# Reading a nanobody interface with the HigA antitoxin

The target is a HigA family addiction module antitoxin from an unclassified Brevundimonas: MKQHRADPIPWDGDYSRFSRPLAHPGEHLRLDYLPEFKLDAQALSRALGLSDDSLVQMLLNEQLSVSLDLASKLGVVFGTSTEYWLNLQASHDQSVVALKHRP

The starting nanobody, numbered sequentially like the target, is: QVQLVESGGGSVQAGGSLRLSCAASGNTRYIEIMGWFRQGPGKEREGVASIITDDGRTSYTDSVKGRFTISQDNAKNTIYLQMNSLKPEDTAMYFCAGKVYGGFPGRDGGNKDYWGRGTQVTVSS

All structures and binding effects here are computed, not measured.

## 1. I33F

Does I33F, in CDR1, compromise recognition of the target? Yes, predicted recognition is compromised. Phenylalanine keeps isoleucine's contacts with target Trp11 and Phe18 and adds Pro10, but binder Ile52 loses touch with Phe18. The larger ring may crowd its neighbours.

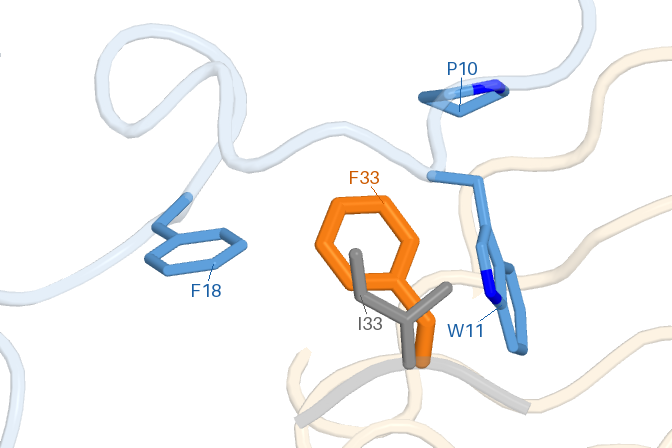
I33F beside target Pro10, Trp11 and Phe18, with the old side chain gray, the new one orange and target residues blue. Throughout, dashed lines are the polar contacts of just the one model drawn; the text goes by what most predictions agree on, which may be fewer bonds.

## 2. D108W

What verdict would you give D108W, in CDR3? Very unfavourable; predicted binding falls sharply. The aspartate only grazes target Ser81, Tyr84 and Asn87, yet with tryptophan no reliable complex emerges. Light contact evidently need not mean room for a bulky ring.

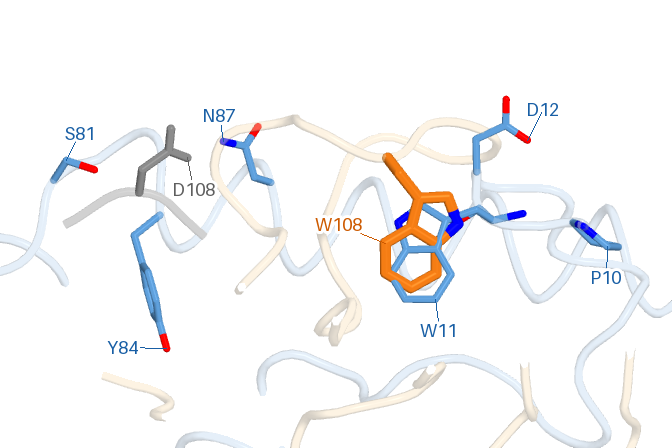
D108W overlaid on the earlier pose, near target Ser81, Tyr84 and Asn87.

## 3. E32N

Does the CDR1 variant E32N gain or lose affinity? It loses a great deal of predicted affinity. Glutamate lies against target Phe18 and Leu22, while the shorter asparagine reaches only Phe18. Binder Phe104 also loses target Tyr33. Length may matter here, though the charge changes too.

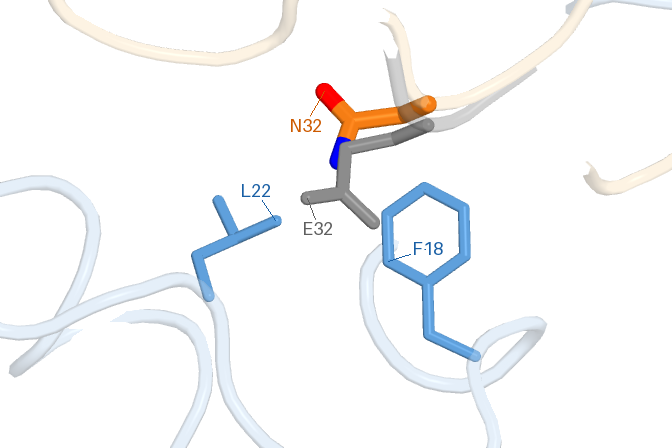
E32N with target Phe18 and Leu22.

## 4. D54W

Does D54W, in CDR2, impair binding? Yes, predicted binding is severely impaired. Aspartate hydrogen-bonds to target Ser19 and forms a salt bridge with Arg20. Tryptophan leaves the binder without a dependable pose, perhaps because a large ring suits this polar loop poorly.

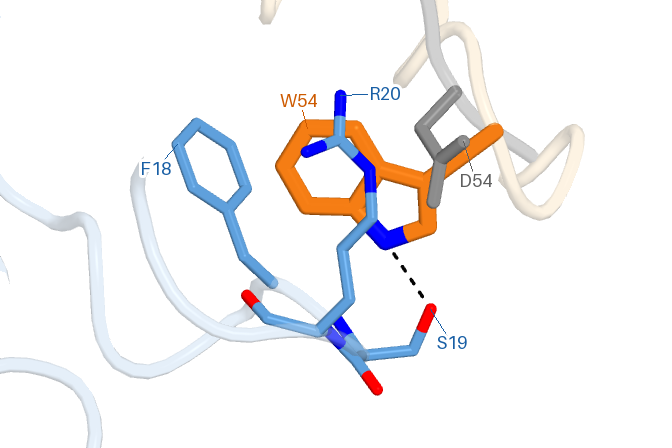
D54W near target Phe18, Ser19 and Arg20.

## 5. Y30W

Does Y30W, in CDR1, compromise recognition? No, predicted recognition improves. Tyrosine rests against target Ala23, His28 and Asp32, hydrogen-bonding to the last. Tryptophan keeps all this and extends to Glu27 and Leu31, so its broader ring probably covers the helix better. Y30W is carried forward.

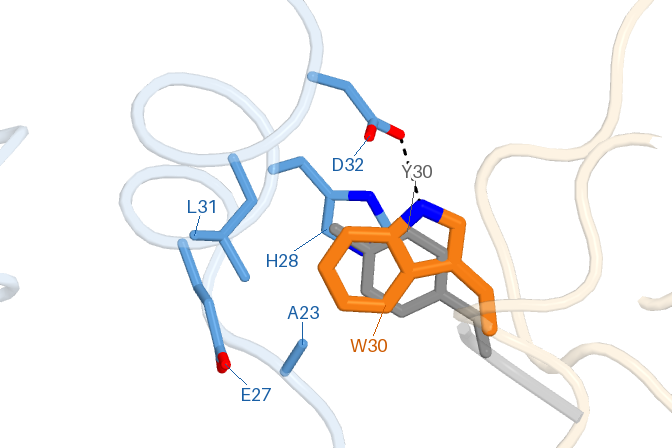
Y30W with target Ala23, Glu27, His28, Leu31 and Asp32.

## 6. D54Q

How would you judge D54Q, in CDR2? Neutral; predicted binding is about level with the best design so far. Glutamine gives up the salt bridge to target Arg20 but hydrogen-bonds to the backbone of Ser19 and Arg20. Polar contact thus seems sufficient, even without a charge. Aspartate stays.

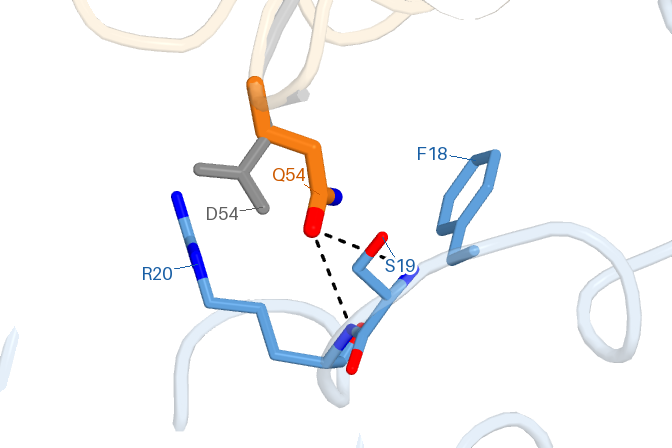
D54Q beside target Phe18, Ser19 and Arg20.

## 7. R29V

Tell me whether R29V, in CDR1, gains or loses affinity. It is predicted to lose heavily. Arginine lies along target Leu31 and pairs with Asp32, whereas short, uncharged valine makes no lasting contact. A new hydrogen bond from binder Asn27 to target Asp32 apparently cannot compensate.

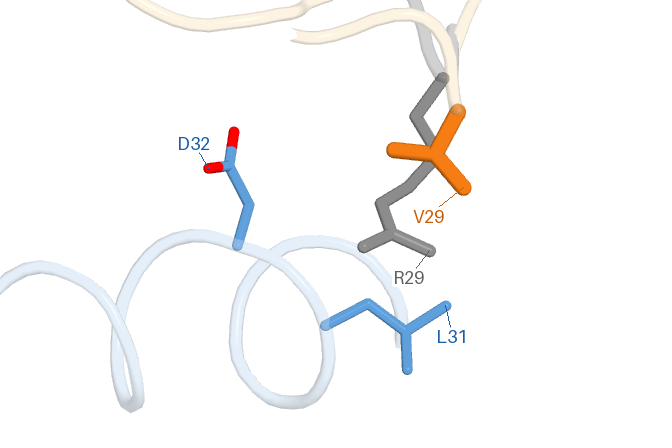
R29V with target Leu31 and Asp32.

## 8. W30K

Does W30K impair binding? Yes, modelled binding suffers badly. Lysine might seem a natural partner for target Glu27 and Asp32, but no convincing pose is found. A flexible chain probably cannot replace the flat surface that this CDR1 tryptophan lays against the helix.

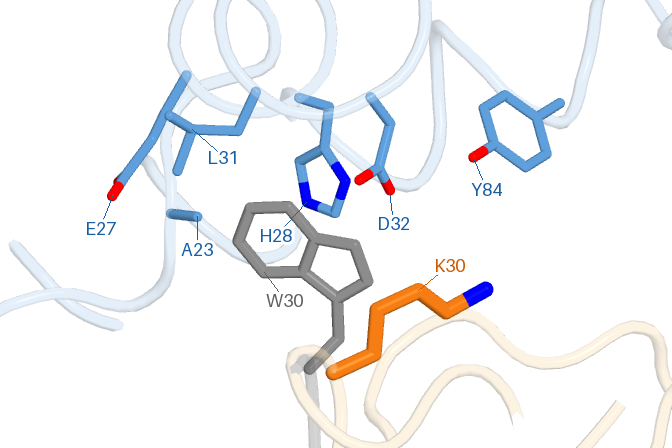
W30K overlaid on the earlier pose, near target Glu27, His28, Leu31 and Asp32.

## 9. K99L

Does K99L, in CDR3, compromise recognition? Yes, predicted recognition is weaker. Both side chains touch target Trp11, but only lysine forms a salt bridge with Asp12. Losing that charge pair is the likely cost.

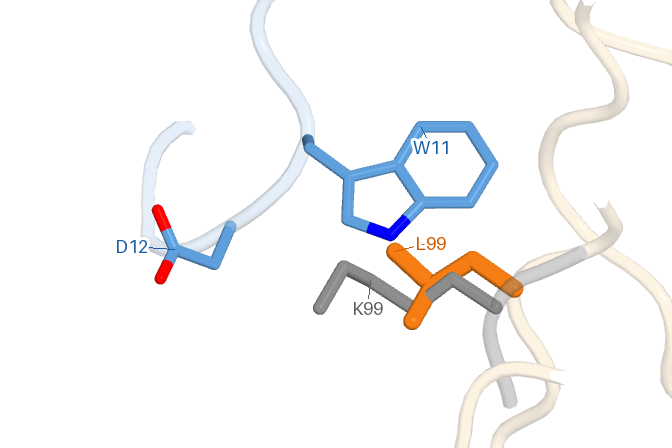
K99L beside target Trp11 and Asp12.

## 10. G102R

What is your verdict on G102R, in CDR3? Strongly unfavourable; computed binding drops steeply. Glycine just brushes target Leu88, and arginine yields no trustworthy pose. The loop may need glycine's small size or its backbone freedom.

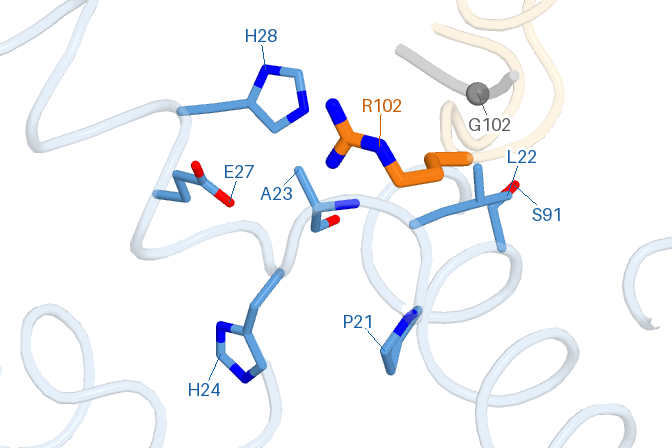
G102R overlaid on the earlier pose, near target Leu22, Ala23, His24, Glu27 and His28.

## 11. M34I

Does the CDR1 variant M34I gain or lose affinity? Neither; predicted affinity is essentially unchanged. Methionine and isoleucine are both hydrophobic and each only skims target Trp11, so little changes at the interface. Methionine is kept.

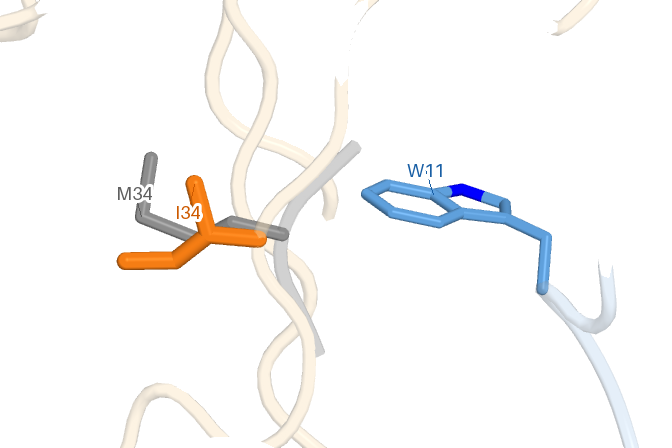
M34I near target Trp11.

## 12. S50Y

Does S50Y, in CDR2, impair binding? No, predicted binding is left about intact. Serine sits lightly by target Ile9, Pro10 and Trp11, while tyrosine presses against Ile9 and Trp11. The pose shifts, however: binder Ile52 trades target Arg17 for Ile9, and binder Asp55 loses target Ser19. Gains and losses seem to cancel, and serine remains.

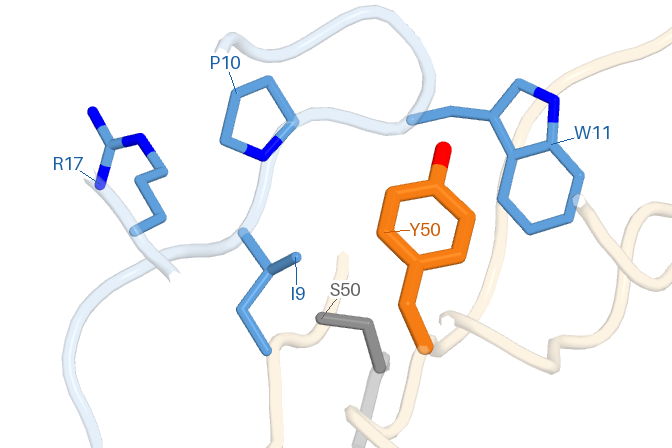
S50Y with target Ile9, Pro10, Trp11 and Arg17.

## 13. R107Y

Is recognition compromised by R107Y, in CDR3? No, predicted recognition is largely unaffected. Arginine hydrogen-bonds to target Ser81 through its backbone; tyrosine loses that bond and merely grazes Tyr84. Neither side chain appears to contribute much, and the change is not adopted.

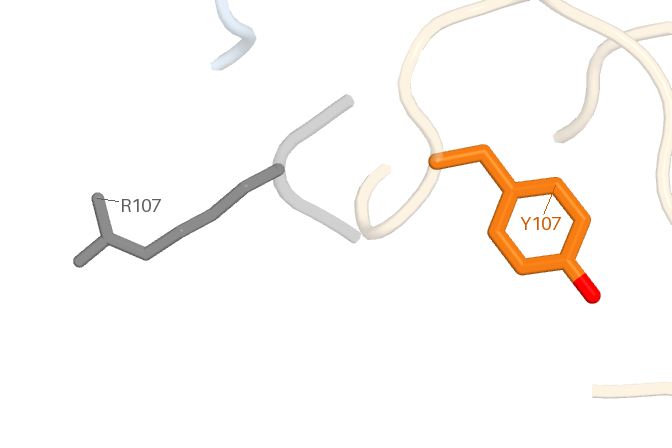
R107Y with the old binder overlaid on the new pose, and no target residue near enough to draw.

## 14. W30D

What verdict would you give W30D? Very unfavourable; predicted binding plunges, with no reliable pose. Aspartate removes the CDR1 ring and would bring negative charge near target Glu27 and Asp32. Since lysine also fares badly, the missing ring is a likelier common cause than charge.

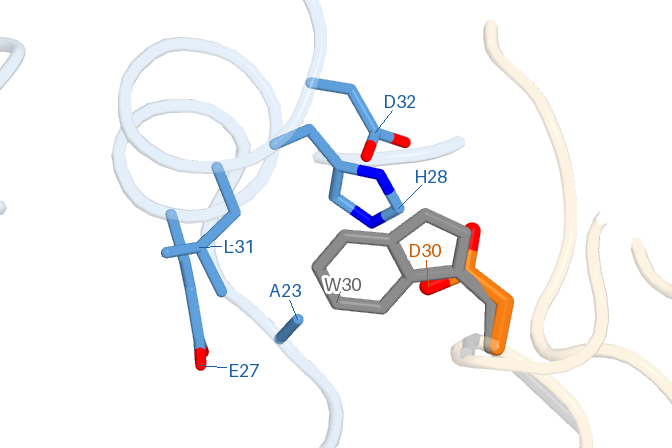
W30D overlaid on the earlier pose, near target Ala23, Glu27, His28, Leu31 and Asp32.

## 15. Y101H

Tell me whether Y101H, in CDR3, gains or loses affinity. Neither; predicted affinity hardly moves. Tyrosine nestles against target Tyr15, Phe18 and Leu22. Histidine keeps Leu22 and exchanges the others for Leu88 and Ser91, apparently an even trade. Tyrosine stays.

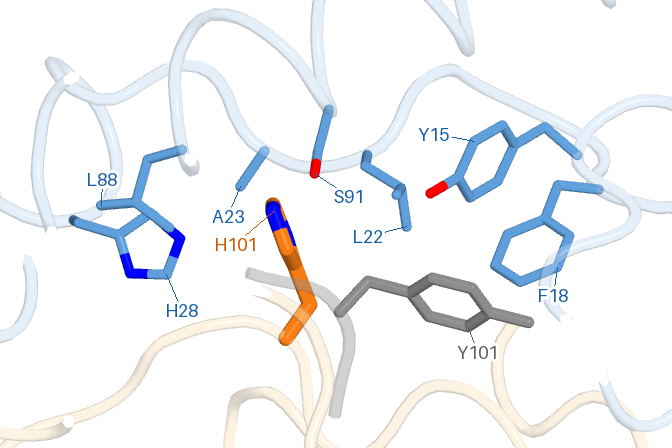
Y101H among target Tyr15, Phe18, Leu22, Leu88 and Ser91.

## 16. G110W

Does G110W, in CDR3, impair binding? No, it improves predicted binding. Glycine scarcely reaches target Asn87, while tryptophan spreads across Tyr84, Asn87 and Ser91. The ring probably covers unused helix surface, outweighing a lost backbone hydrogen bond from binder Asp108 to target Asn87. G110W joins Y30W in the best design so far.

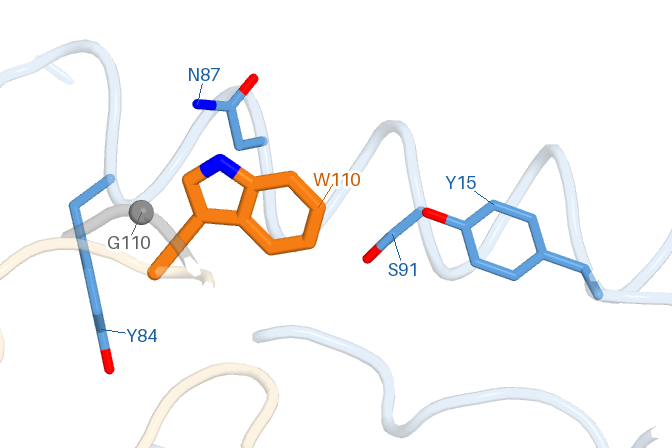
G110W with the old binder overlaid on the new pose, near target Tyr15, Tyr84, Asn87 and Ser91.

## 17. F104R

Does F104R, in CDR3, compromise recognition? Yes, predicted recognition is badly compromised. Phenylalanine sits against target Asp32, Tyr33, Glu36 and Phe37. Arginine forms salt bridges with Asp32 and Glu36 but abandons the aromatic contacts, and binder Arg29 loses its own bridge to target Asp32. The new charge pairs seem a poor exchange.

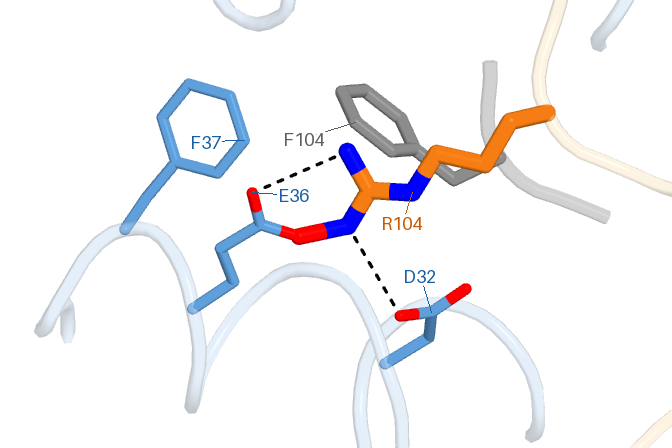
F104R with the old binder overlaid on the new pose, near target Asp32, Glu36 and Phe37.

## 18. G103N

How would you rate G103N, in CDR3? Highly unfavourable; predicted binding goes far down. Glycine's backbone hydrogen-bonds to target Tyr33 and Tyr84. Asparagine loses these bonds, and neighbouring binder Phe104 comes away from target Asp32, Tyr33 and Phe37. Adding a side chain probably distorts a close-fitting turn.

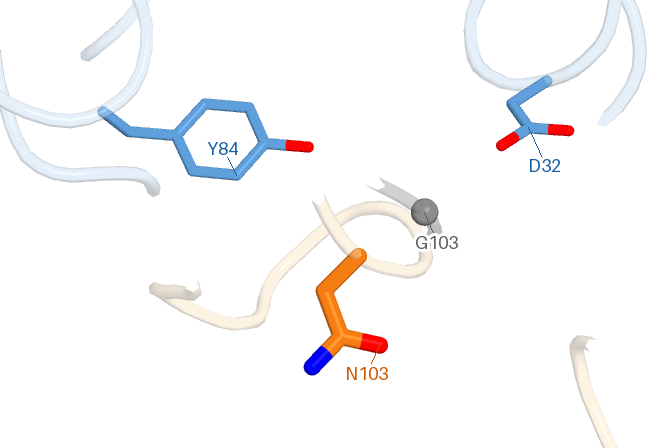
G103N near target Asp32 and Tyr84.

## 19. W30I

Does the W30I variant gain or lose affinity? It loses much of its predicted affinity, and no convincing pose remains. Isoleucine is hydrophobic but probably too compact to span target Ala23 to Asp32 as tryptophan does. Of the residues tried at this CDR1 position, only the aromatic ones give a credible complex.

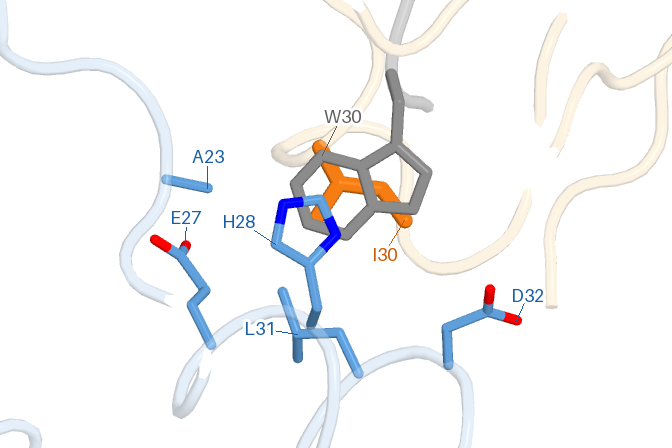
W30I beside target Ala23, Glu27, His28, Leu31 and Asp32.

## What this target wants from a binder

The best design overall carries Y30W and G110W. Its predicted binding is far better than the starting design's, though the modelled interface is only moderately certain.

Its sequence is: QVQLVESGGGSVQAGGSLRLSCAASGNTRWIEIMGWFRQGPGKEREGVASIITDDGRTSYTDSVKGRFTISQDNAKNTIYLQMNSLKPEDTAMYFCAGKVYGGFPGRDGWNKDYWGRGTQVTVSS

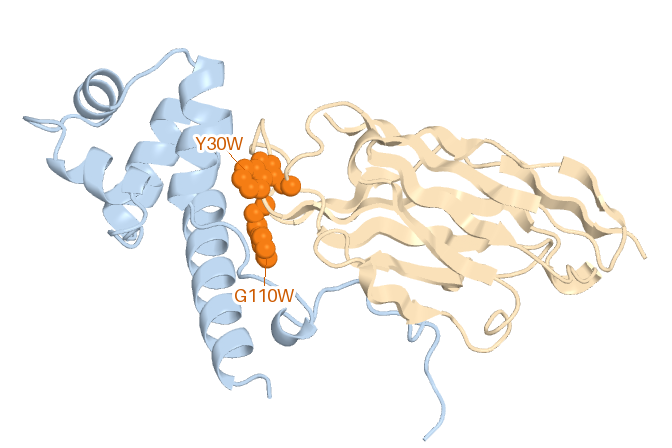
The final complex, with the target pale blue, the binder pale orange and the Y30W and G110W side chains as orange spheres.

The predictions favour broad aromatic side chains against the target's helices: binder Trp30 on His28, Leu31 and Asp32, binder Phe104 on Tyr33 and Phe37, and binder Trp110 on Tyr84, Asn87 and Ser91. They also favour positive charges at binder Arg29 and Lys99, paired with target Asp32 and Asp12 respectively.

Around target Trp11, Phe18 and Leu22, binder Ile33 is preferred to phenylalanine and binder Glu32 to asparagine, while position 101 accepts tyrosine or histidine. Binder position 54 suits a polar side chain that can hydrogen-bond to the target's Ser19–Arg20 loop. Positions 34, 50 and 107 tolerate the changes tried without predicted gain.

The predictions argue against replacing binder Gly102 or Gly103 with larger residues, placing tryptophan at 54 or 108, and giving up the rings at 30 or 104, even for a charge that looks complementary.